# Substitutions in a nanobody designed against ArsD

Target, the arsenical resistance operon trans-acting repressor ArsD from Bacillota: MKKLELFEPAMCCSTGVCGPSVDEELLMVTSVFETFEGLDSVDASRHNLTSDPDAFVNQPTILKLLQEKGNDILPVTLLDGEIVKEGSYPTLEEFGKYGDVHFVTQSASNSGGCCGGNSGNEGCC

Starting nanobody, numbered sequentially along the chain: QLQLVESGGGLVQAGGSMRLSCAASRNVHFKYEGWHRQAPGKQRELVAKIDRDLMLYADSVKGRFTISRDNTKNTVYLQMNSLKVEDTAVYYCAAYDEEVGTTYWGQGTQVTVSS

Structure prediction before any mutation:
């Protein structure tokens, strides 16, 4: 079982839906961690400075990194206690590697065939 | 009470295909659905999970199994291709209802792959 730890900057809402705005990257991260729930291959956890400051002080690698480089280095990802990503969130492919799983997305949804007008009329798109 | 009903299991030859279905007894918007399996004497393991447009597969089934959802029928499918003897297990569907904050489980369907 691998241990995946994601350390995040201070934030009021980690889900990606915070008031009227939506953060697509945080939505992806939220979905990944919910998907990791119940896997025997990975033990995944998220920690942010607002809700879980004790996790930062109890992880020596993170505490040292923050003392040396400041909080702007967040987010930082550890796999089995080793830094595997810093300065940004992992990609979906990277998360799959960390969890020994394969993620697939349905990113292309095109129902729009109307942009192909060739008659010299105004386009429908 | 909400029930999840699995169907489609049975006996199949190695290299064969089978599709499992999981239907909810009521029309509920689940946050995500998934399939787990438990072989005799083994711990239950996640096989596949679907959350909107994000699908996850265990490495052991990558490229062989496909999870999908038919929103018009409130049914989740697991298409299993290139089946192996080690795929023999009881397969359970699961669905998470975010509004209630609970996961519902089916009773399981046996899949047996013969060599």
């Amino acid at each position: 079982m691998k241990k995946l730890e994601l350390f995040e900057p201070a934030m009021c809402c980690s889900t990606g839906v915070c008031g009227p705005s939506v953060d697509e990257e945080l939505l992806m991260v939220t979905s990944v961690f919910e998907t990791f729930e119940g896997l025997d291959s990975v033990d995944a956890s998220r920690h942010n400075l607002t809700s879980d400051p004790d996790a930062f002080v109890n992880q020596p690698t993170i505490l040292k990194l923050l003392q040396e480089k400041g909080n702007d280095i967040l987010p930082v990802t550890l796999l089995d206690g080793e830094i595997v990503k810093e300065g940004s969130y992992p990609t979906l492919e990277e998360f799959g590697k960390y969890g020994d799983v394969h993620f697939v997305t349905q990113s292309a949804s095109n129902s729009g065939g109307c942009c192909g007008g060739n008659s010299g009329n105004e386009g429908c798109c | 009470q909400l029930q999840l009903v699995e169907s489609g299991g049975g006996l199949v030859q190695a290299g064969g295909s089978m599709r499992l279905s999981c239907a909810a007894s009521r029309n509920v918007h689940f946050k995500y659905e998934g399939w787990h399996r438990q072989a005799p004497g083994k711990q239950r393991e996640l096989v596949a999970k679907i959350d909107r447009d994000l699908m996850l597969y265990a490495d052991s089934v990558k490229g062989r199994f496909t999870i999908s959802r038919d929103n018009t029928k409130n049914t989740v499918y697991l298409q299993m291709n290139s089946l192996k003897v080690e795929d023999t297990a009881v397969y359970y569907c699961a669905a998470y209802d975010e509004e209630v904050g609970t996961t519902y489980w089916g009773q399981g369907t046996q899949v047996t792959v013969s060599s």

All structures, and each substitution's effect on binding, were computed rather than measured.

## Step 1: L56H

L56H, in CDR2, was disfavored by the calculation. Neither the starting nanobody nor the variant could be placed reliably on ArsD, so contacts offered no explanation. The start remained the parent sequence.

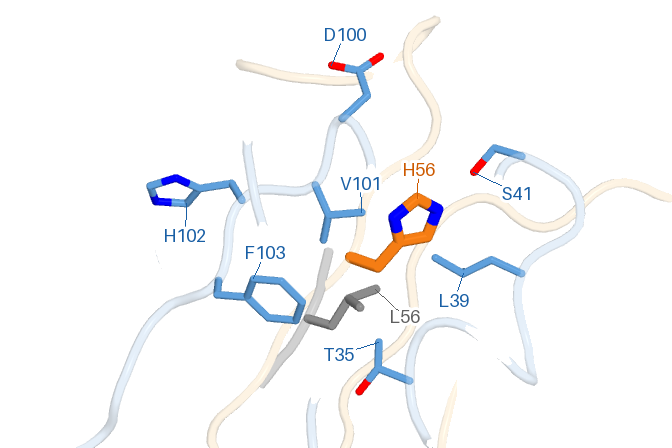
L56H with target Thr35, Leu39, Val101 and Phe103, the old side chain in gray, the new in orange and target residues in blue. Only one of the repeated predictions is pictured each time, with dashes for its possible hydrogen bonds; a bond that most other predictions lack is treated as absent in the text.

## Step 2: D51E+G101N+T103D

D51E+G101N+T103D was predicted to be neutral and was not retained. Glu51 kept a negative charge in CDR2 and lay near the similarly charged target Glu34. In CDR3, neither Asn101 nor Asp103 engaged ArsD consistently.

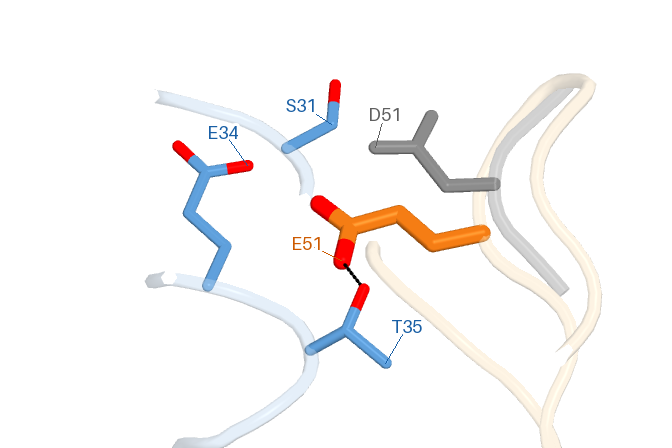
D51E with target Ser31, Glu34 and Thr35.

## Step 3: D51I

With D51I the modelled interface improved, and the substitution entered the parent sequence. The nanobody now had a defined position, with Ile51 resting against target Glu34 and Thr35. Isoleucine probably helped by removing a charge repelled by that glutamate while offering nonpolar surface to the target helix.

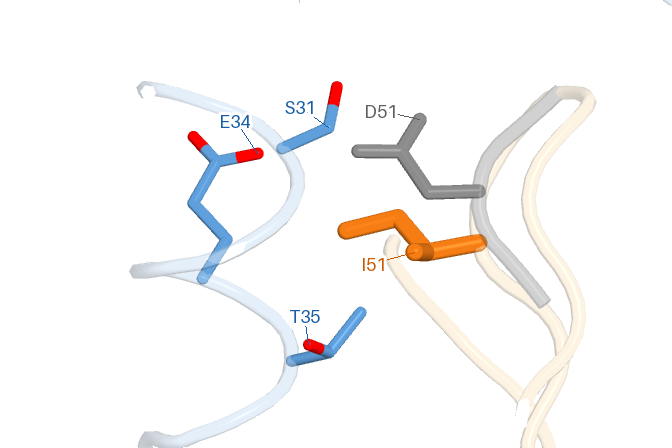
D51I with target Ser31, Glu34 and Thr35.

## Step 4: R52Y+M55L+Y57H

R52Y+M55L+Y57H was strongly disfavored and was dropped. In the parent's CDR2, Arg52 had hydrogen-bonded to target Ser31 and formed a salt bridge with Glu34. Binder Met55 and Tyr57 had paired backbone to backbone with target Val104 and His102, respectively, as neighboring β-strands do. The variant had no reliable placement, and no single substitution could be blamed.

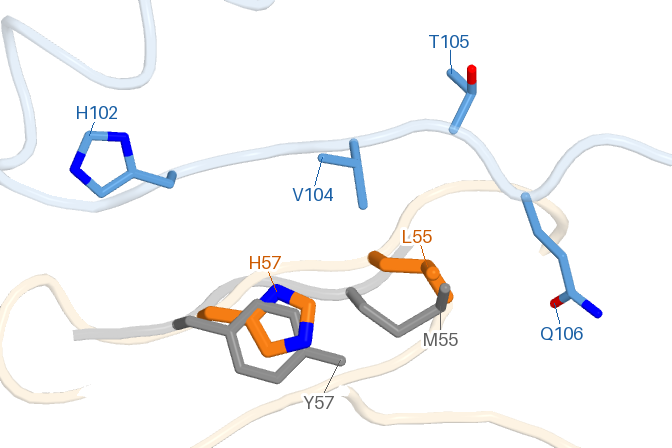
M55L and Y57H with target His102, Val104, Thr105 and Gln106.

## Step 5: L56M

L56M was predicted to be strongly beneficial and was carried forward. Binder Leu56 had lain against target Leu39, Val101 and Phe103; methionine kept all three and also reached Thr35. Its longer, unbranched side chain probably fitted better between the target's helix and strand.

Elsewhere, binder Lys49 gained a hydrogen bond to the target Glu34 backbone, Arg52 reached target Leu27, and Asp59 approached the like-charged target Asp100. Binder Ile51 and Leu54 lost contact with target Thr35.

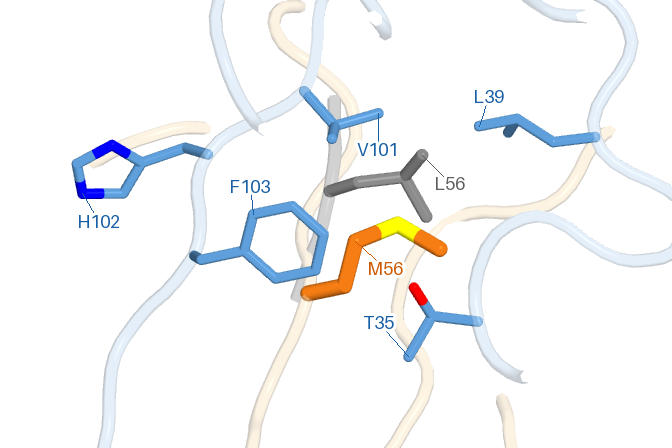
L56M with target Thr35, Leu39, Val101 and Phe103.

## Step 6: Y57R

The modelled interface deteriorated sharply with Y57R, so tyrosine stayed. Binder Arg57 preserved the backbone pairing with target His102 and added another hydrogen bond to it, but lost tyrosine's packing against target Val104. That nonpolar contact was apparently worth more than the extra bond.

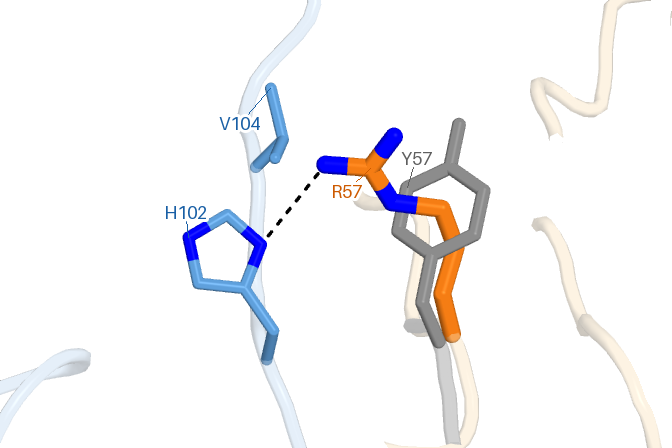
Y57R with target His102 and Val104.

## Step 7: K49H+D53H+Y57K

The calculation heavily disfavored K49H+D53H+Y57K, leaving the parent sequence unchanged. Binder Lys49 had hydrogen-bonded to the backbone of target Glu34, Thr35 and Glu37, while Asp53 had paired through its backbone with target Gln106. The variant adopted no dependable orientation. Losing the binder's Tyr57 ring may have contributed, as in step 6.

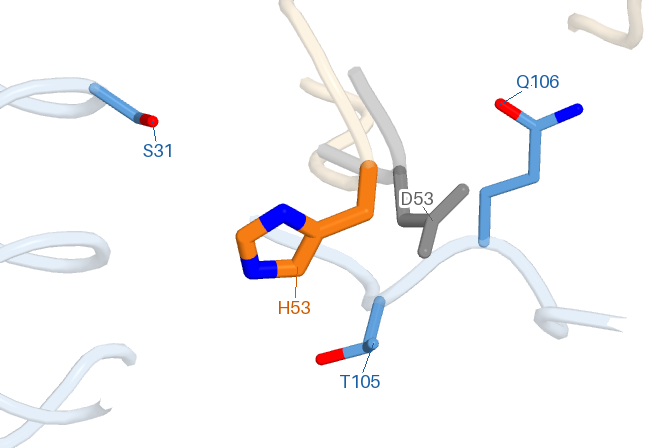
D53H with target Ser31, Thr105 and Gln106.

## Step 8: K31L+L54D+Y57E

K31L+L54D+Y57E was predicted to be highly deleterious and was discarded. Lys31 in CDR1 had formed a salt bridge with target Glu34, and binder Leu54 had nestled among target Ser31, Val32, Leu92 and Phe103. No convincing complex emerged, plausibly because the set removed a favorable charge and put carboxylates at two nonpolar contacts.

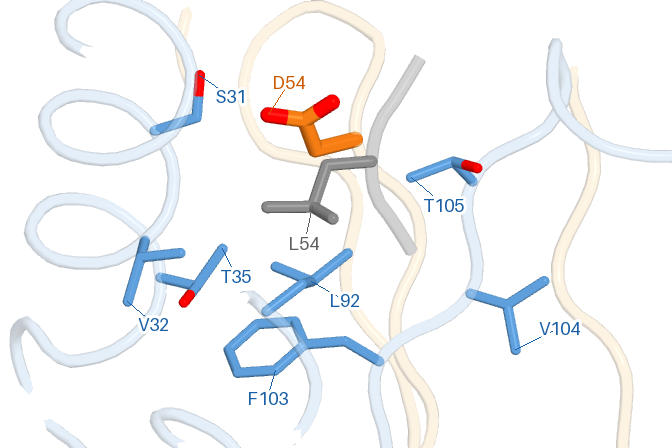
L54D, superimposed on the parent's pose, with target Ser31, Val32, Leu92 and Phe103.

## Step 9: L54P

L54P was strongly disfavored, and leucine was retained. The variant could not be positioned with confidence. Proline would reach less far toward target Val32, Leu92 and Phe103, and might also distort the CDR2 backbone beside the target strand.

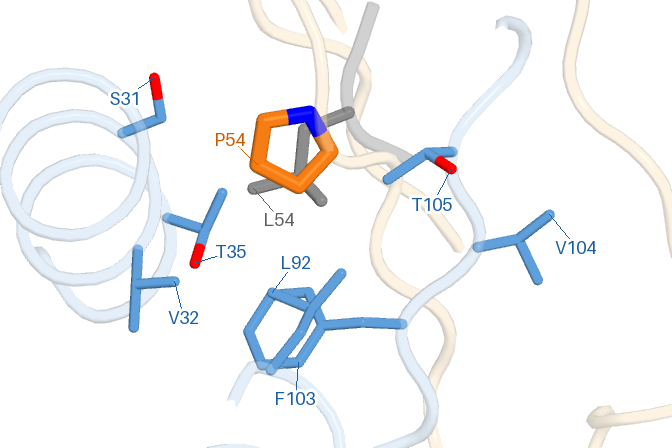
L54P, superimposed on the parent's pose, with target Val32, Leu92 and Phe103.

## Step 10: K31S+R52Y+M56H

With K31S+R52Y+M56H the modelled interface deteriorated severely, and the parent sequence stood. The set removed both side chains that formed salt bridges with target Glu34 and replaced the binder's well-packed Met56 with a polar ring. Any of these could have contributed to the loss of a defined complex.

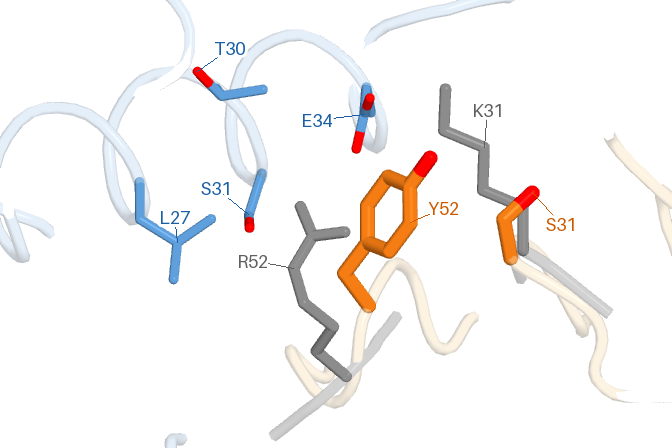
R52Y and K31S, superimposed on the parent's pose, with target Leu27, Ser31 and Glu34.

## Step 11: R52I+M55T+Y57N

R52I+M55T+Y57N was predicted to be very deleterious and was set aside. Its placement was uncertain. Isoleucine could not reproduce binder Arg52's polar bonds to target Ser31 and Glu34, and the smaller threonine and asparagine would presumably cover target Val104 less well.

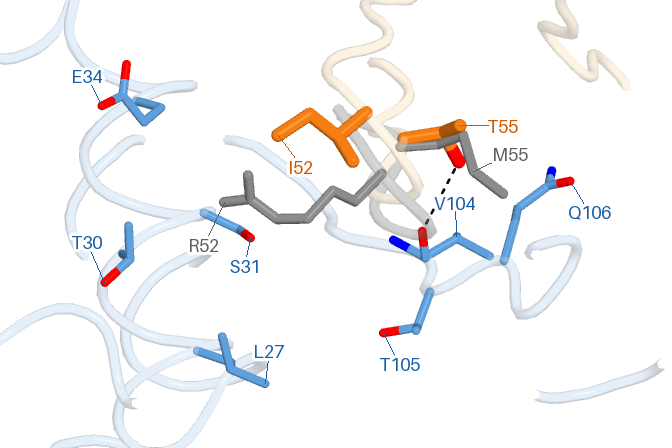
M55T and R52I with target Leu27, Ser31, Glu34 and Val104.

## Step 12: R52N+L54F+Y57R

The calculation disfavored R52N+L54F+Y57R by a wide margin, and it was not kept. No reliable arrangement remained. Because the set included Y57R, already costly alone, and removed binder Arg52's charge, it did not reveal whether phenylalanine could fit at position 54.

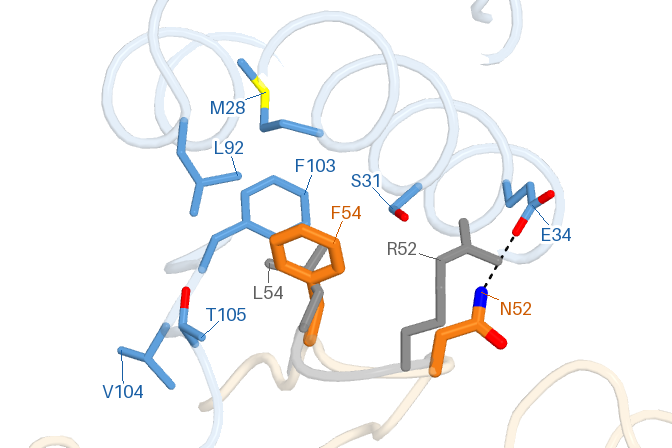
L54F and R52N with target Ser31, Glu34, Leu92 and Phe103.

## Step 13: L54H

L54H made the modelled interface deteriorate greatly and was rejected. The nanobody again lacked a settled position. A flat, polar imidazole was probably a poor match for the hydrophobic patch of target Val32, Leu92 and Phe103 that leucine had occupied.

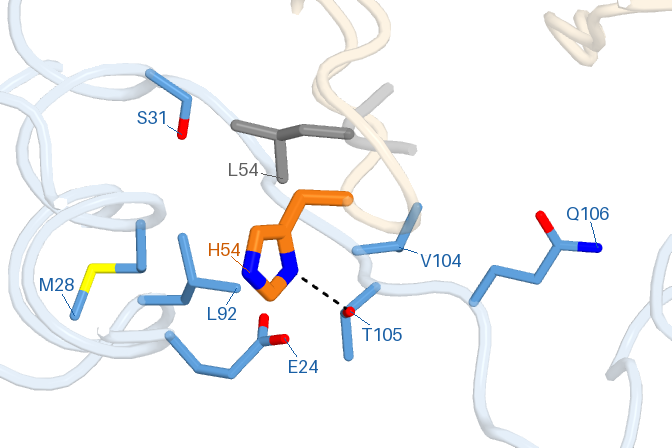
L54H with target Met28, Ser31, Leu92 and Val104.

## Step 14: Y32K+K49N+M55L

Y32K+K49N+M55L was favored by the calculation and became the parent sequence. In CDR1, Tyr32 had only grazed target Glu37, whereas Lys32 formed a salt bridge with it and hydrogen-bonded to the target Glu34 backbone. Binder Asn49 gave up lysine's hydrogen bonds to the helix and merely brushed target Thr35.

Binder Leu55 kept the backbone pairing and packing with target Val104, exchanging contact with Thr105 for Gln106. Binder Ile51 regained target Thr35, and Asp59 met target Val101. The new salt bridge may have driven the gain, but none of the three substitutions was tested alone.

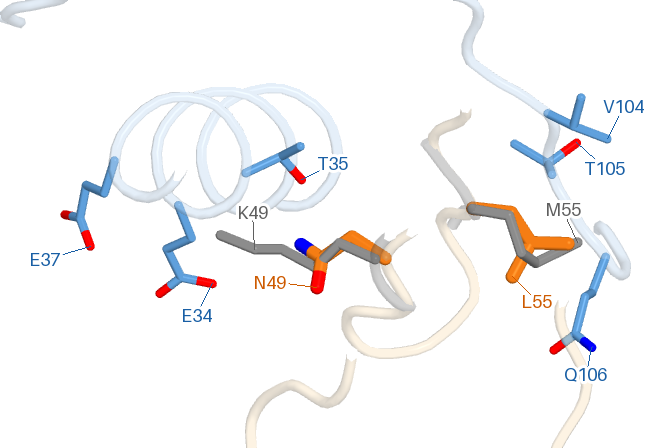
M55L and K49N with target Thr35, Glu37, Val104 and Gln106.

## Step 15: I51H

I51H was predicted to be deleterious, so isoleucine remained. Binder His51 hydrogen-bonded to target Glu34 and traded packing against Thr35 for Ser31. Its neighbor Arg52, however, lost its contacts with target Leu27 and Ser31, suggesting that the ring gained its bond at the arginine's expense.

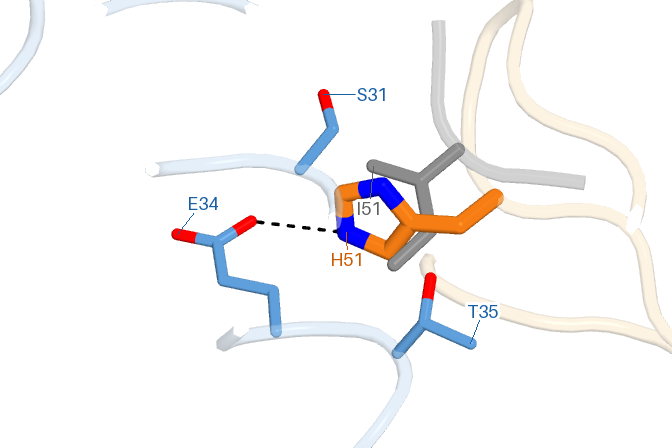
I51H with target Ser31, Glu34 and Thr35.

## Step 16: K31N+R52Y+L54M

The modelled interface deteriorated with K31N+R52Y+L54M, which was not adopted. Binder Asn31 and Tyr52 made no persistent contacts, and Lys32 switched its salt bridge from target Glu37 to Glu34. Binder Asp59 also lost target Val101. Since Met54 kept all of leucine's partners, the lost basic side chains seemed the likelier cause.

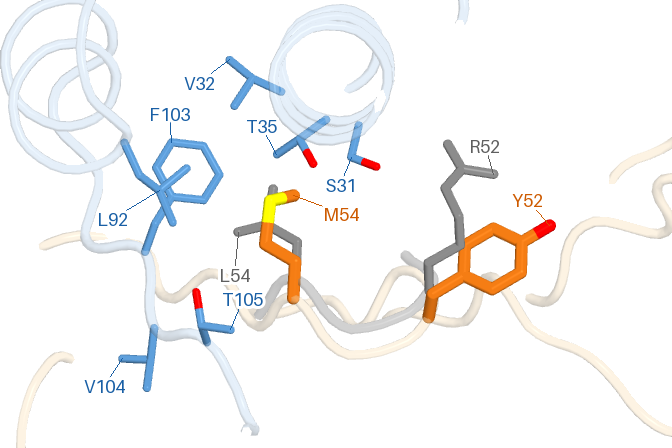
L54M and R52Y with target Ser31, Val32, Leu92 and Phe103.

## The best design and what ArsD wants from a binder

The best design came from step 14 and carried Y32K+K49N+D51I+M55L+L56M. The calculation strongly favored it over the start, although its interface was predicted with only moderate confidence.

Final sequence: QLQLVESGGGLVQAGGSMRLSCAASRNVHFKKEGWHRQAPGKQRELVANIIRDLLMYADSVKGRFTISRDNTKNTVYLQMNSLKVEDTAVYYCAAYDEEVGTTYWGQGTQVTVSS

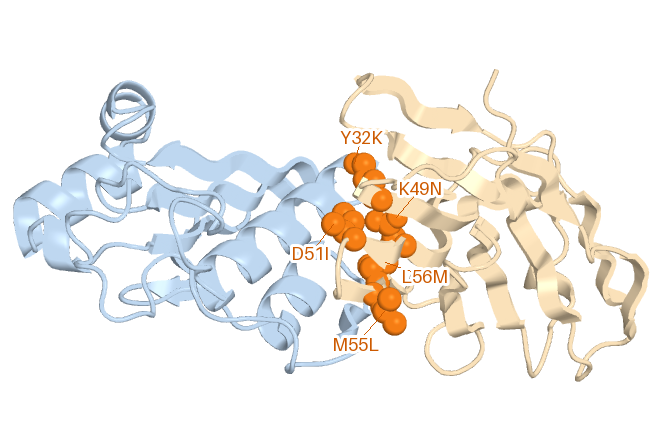
The final complex, with ArsD in pale blue, the nanobody in pale orange and side chains differing from the start as orange spheres.

The predictions favored an interface carried by CDR2, with binder residues 53, 55 and 57 pairing through their backbones with target Gln106, Val104 and His102. Along this stretch they preferred hydrophobic side chains: Leu54 against target Val32, Leu92 and Phe103; Met56 against target Thr35, Val101 and Phe103; and the Tyr57 ring over target Val104. Binder position 55 accommodated leucine or methionine.

Facing the target's acidic helix, the favored arrangement was a nonpolar Ile51 among positive charges, with binder Lys31 and Arg52 on target Glu34 and binder Lys32 on target Glu37. Support for those charges came only from combined substitutions.

The calculations argued against an acid or histidine at binder position 51, proline or histidine at 54, histidine at 56 and arginine at 57. At both 51 and 57, an added hydrogen bond did not appear to repay the contacts it cost.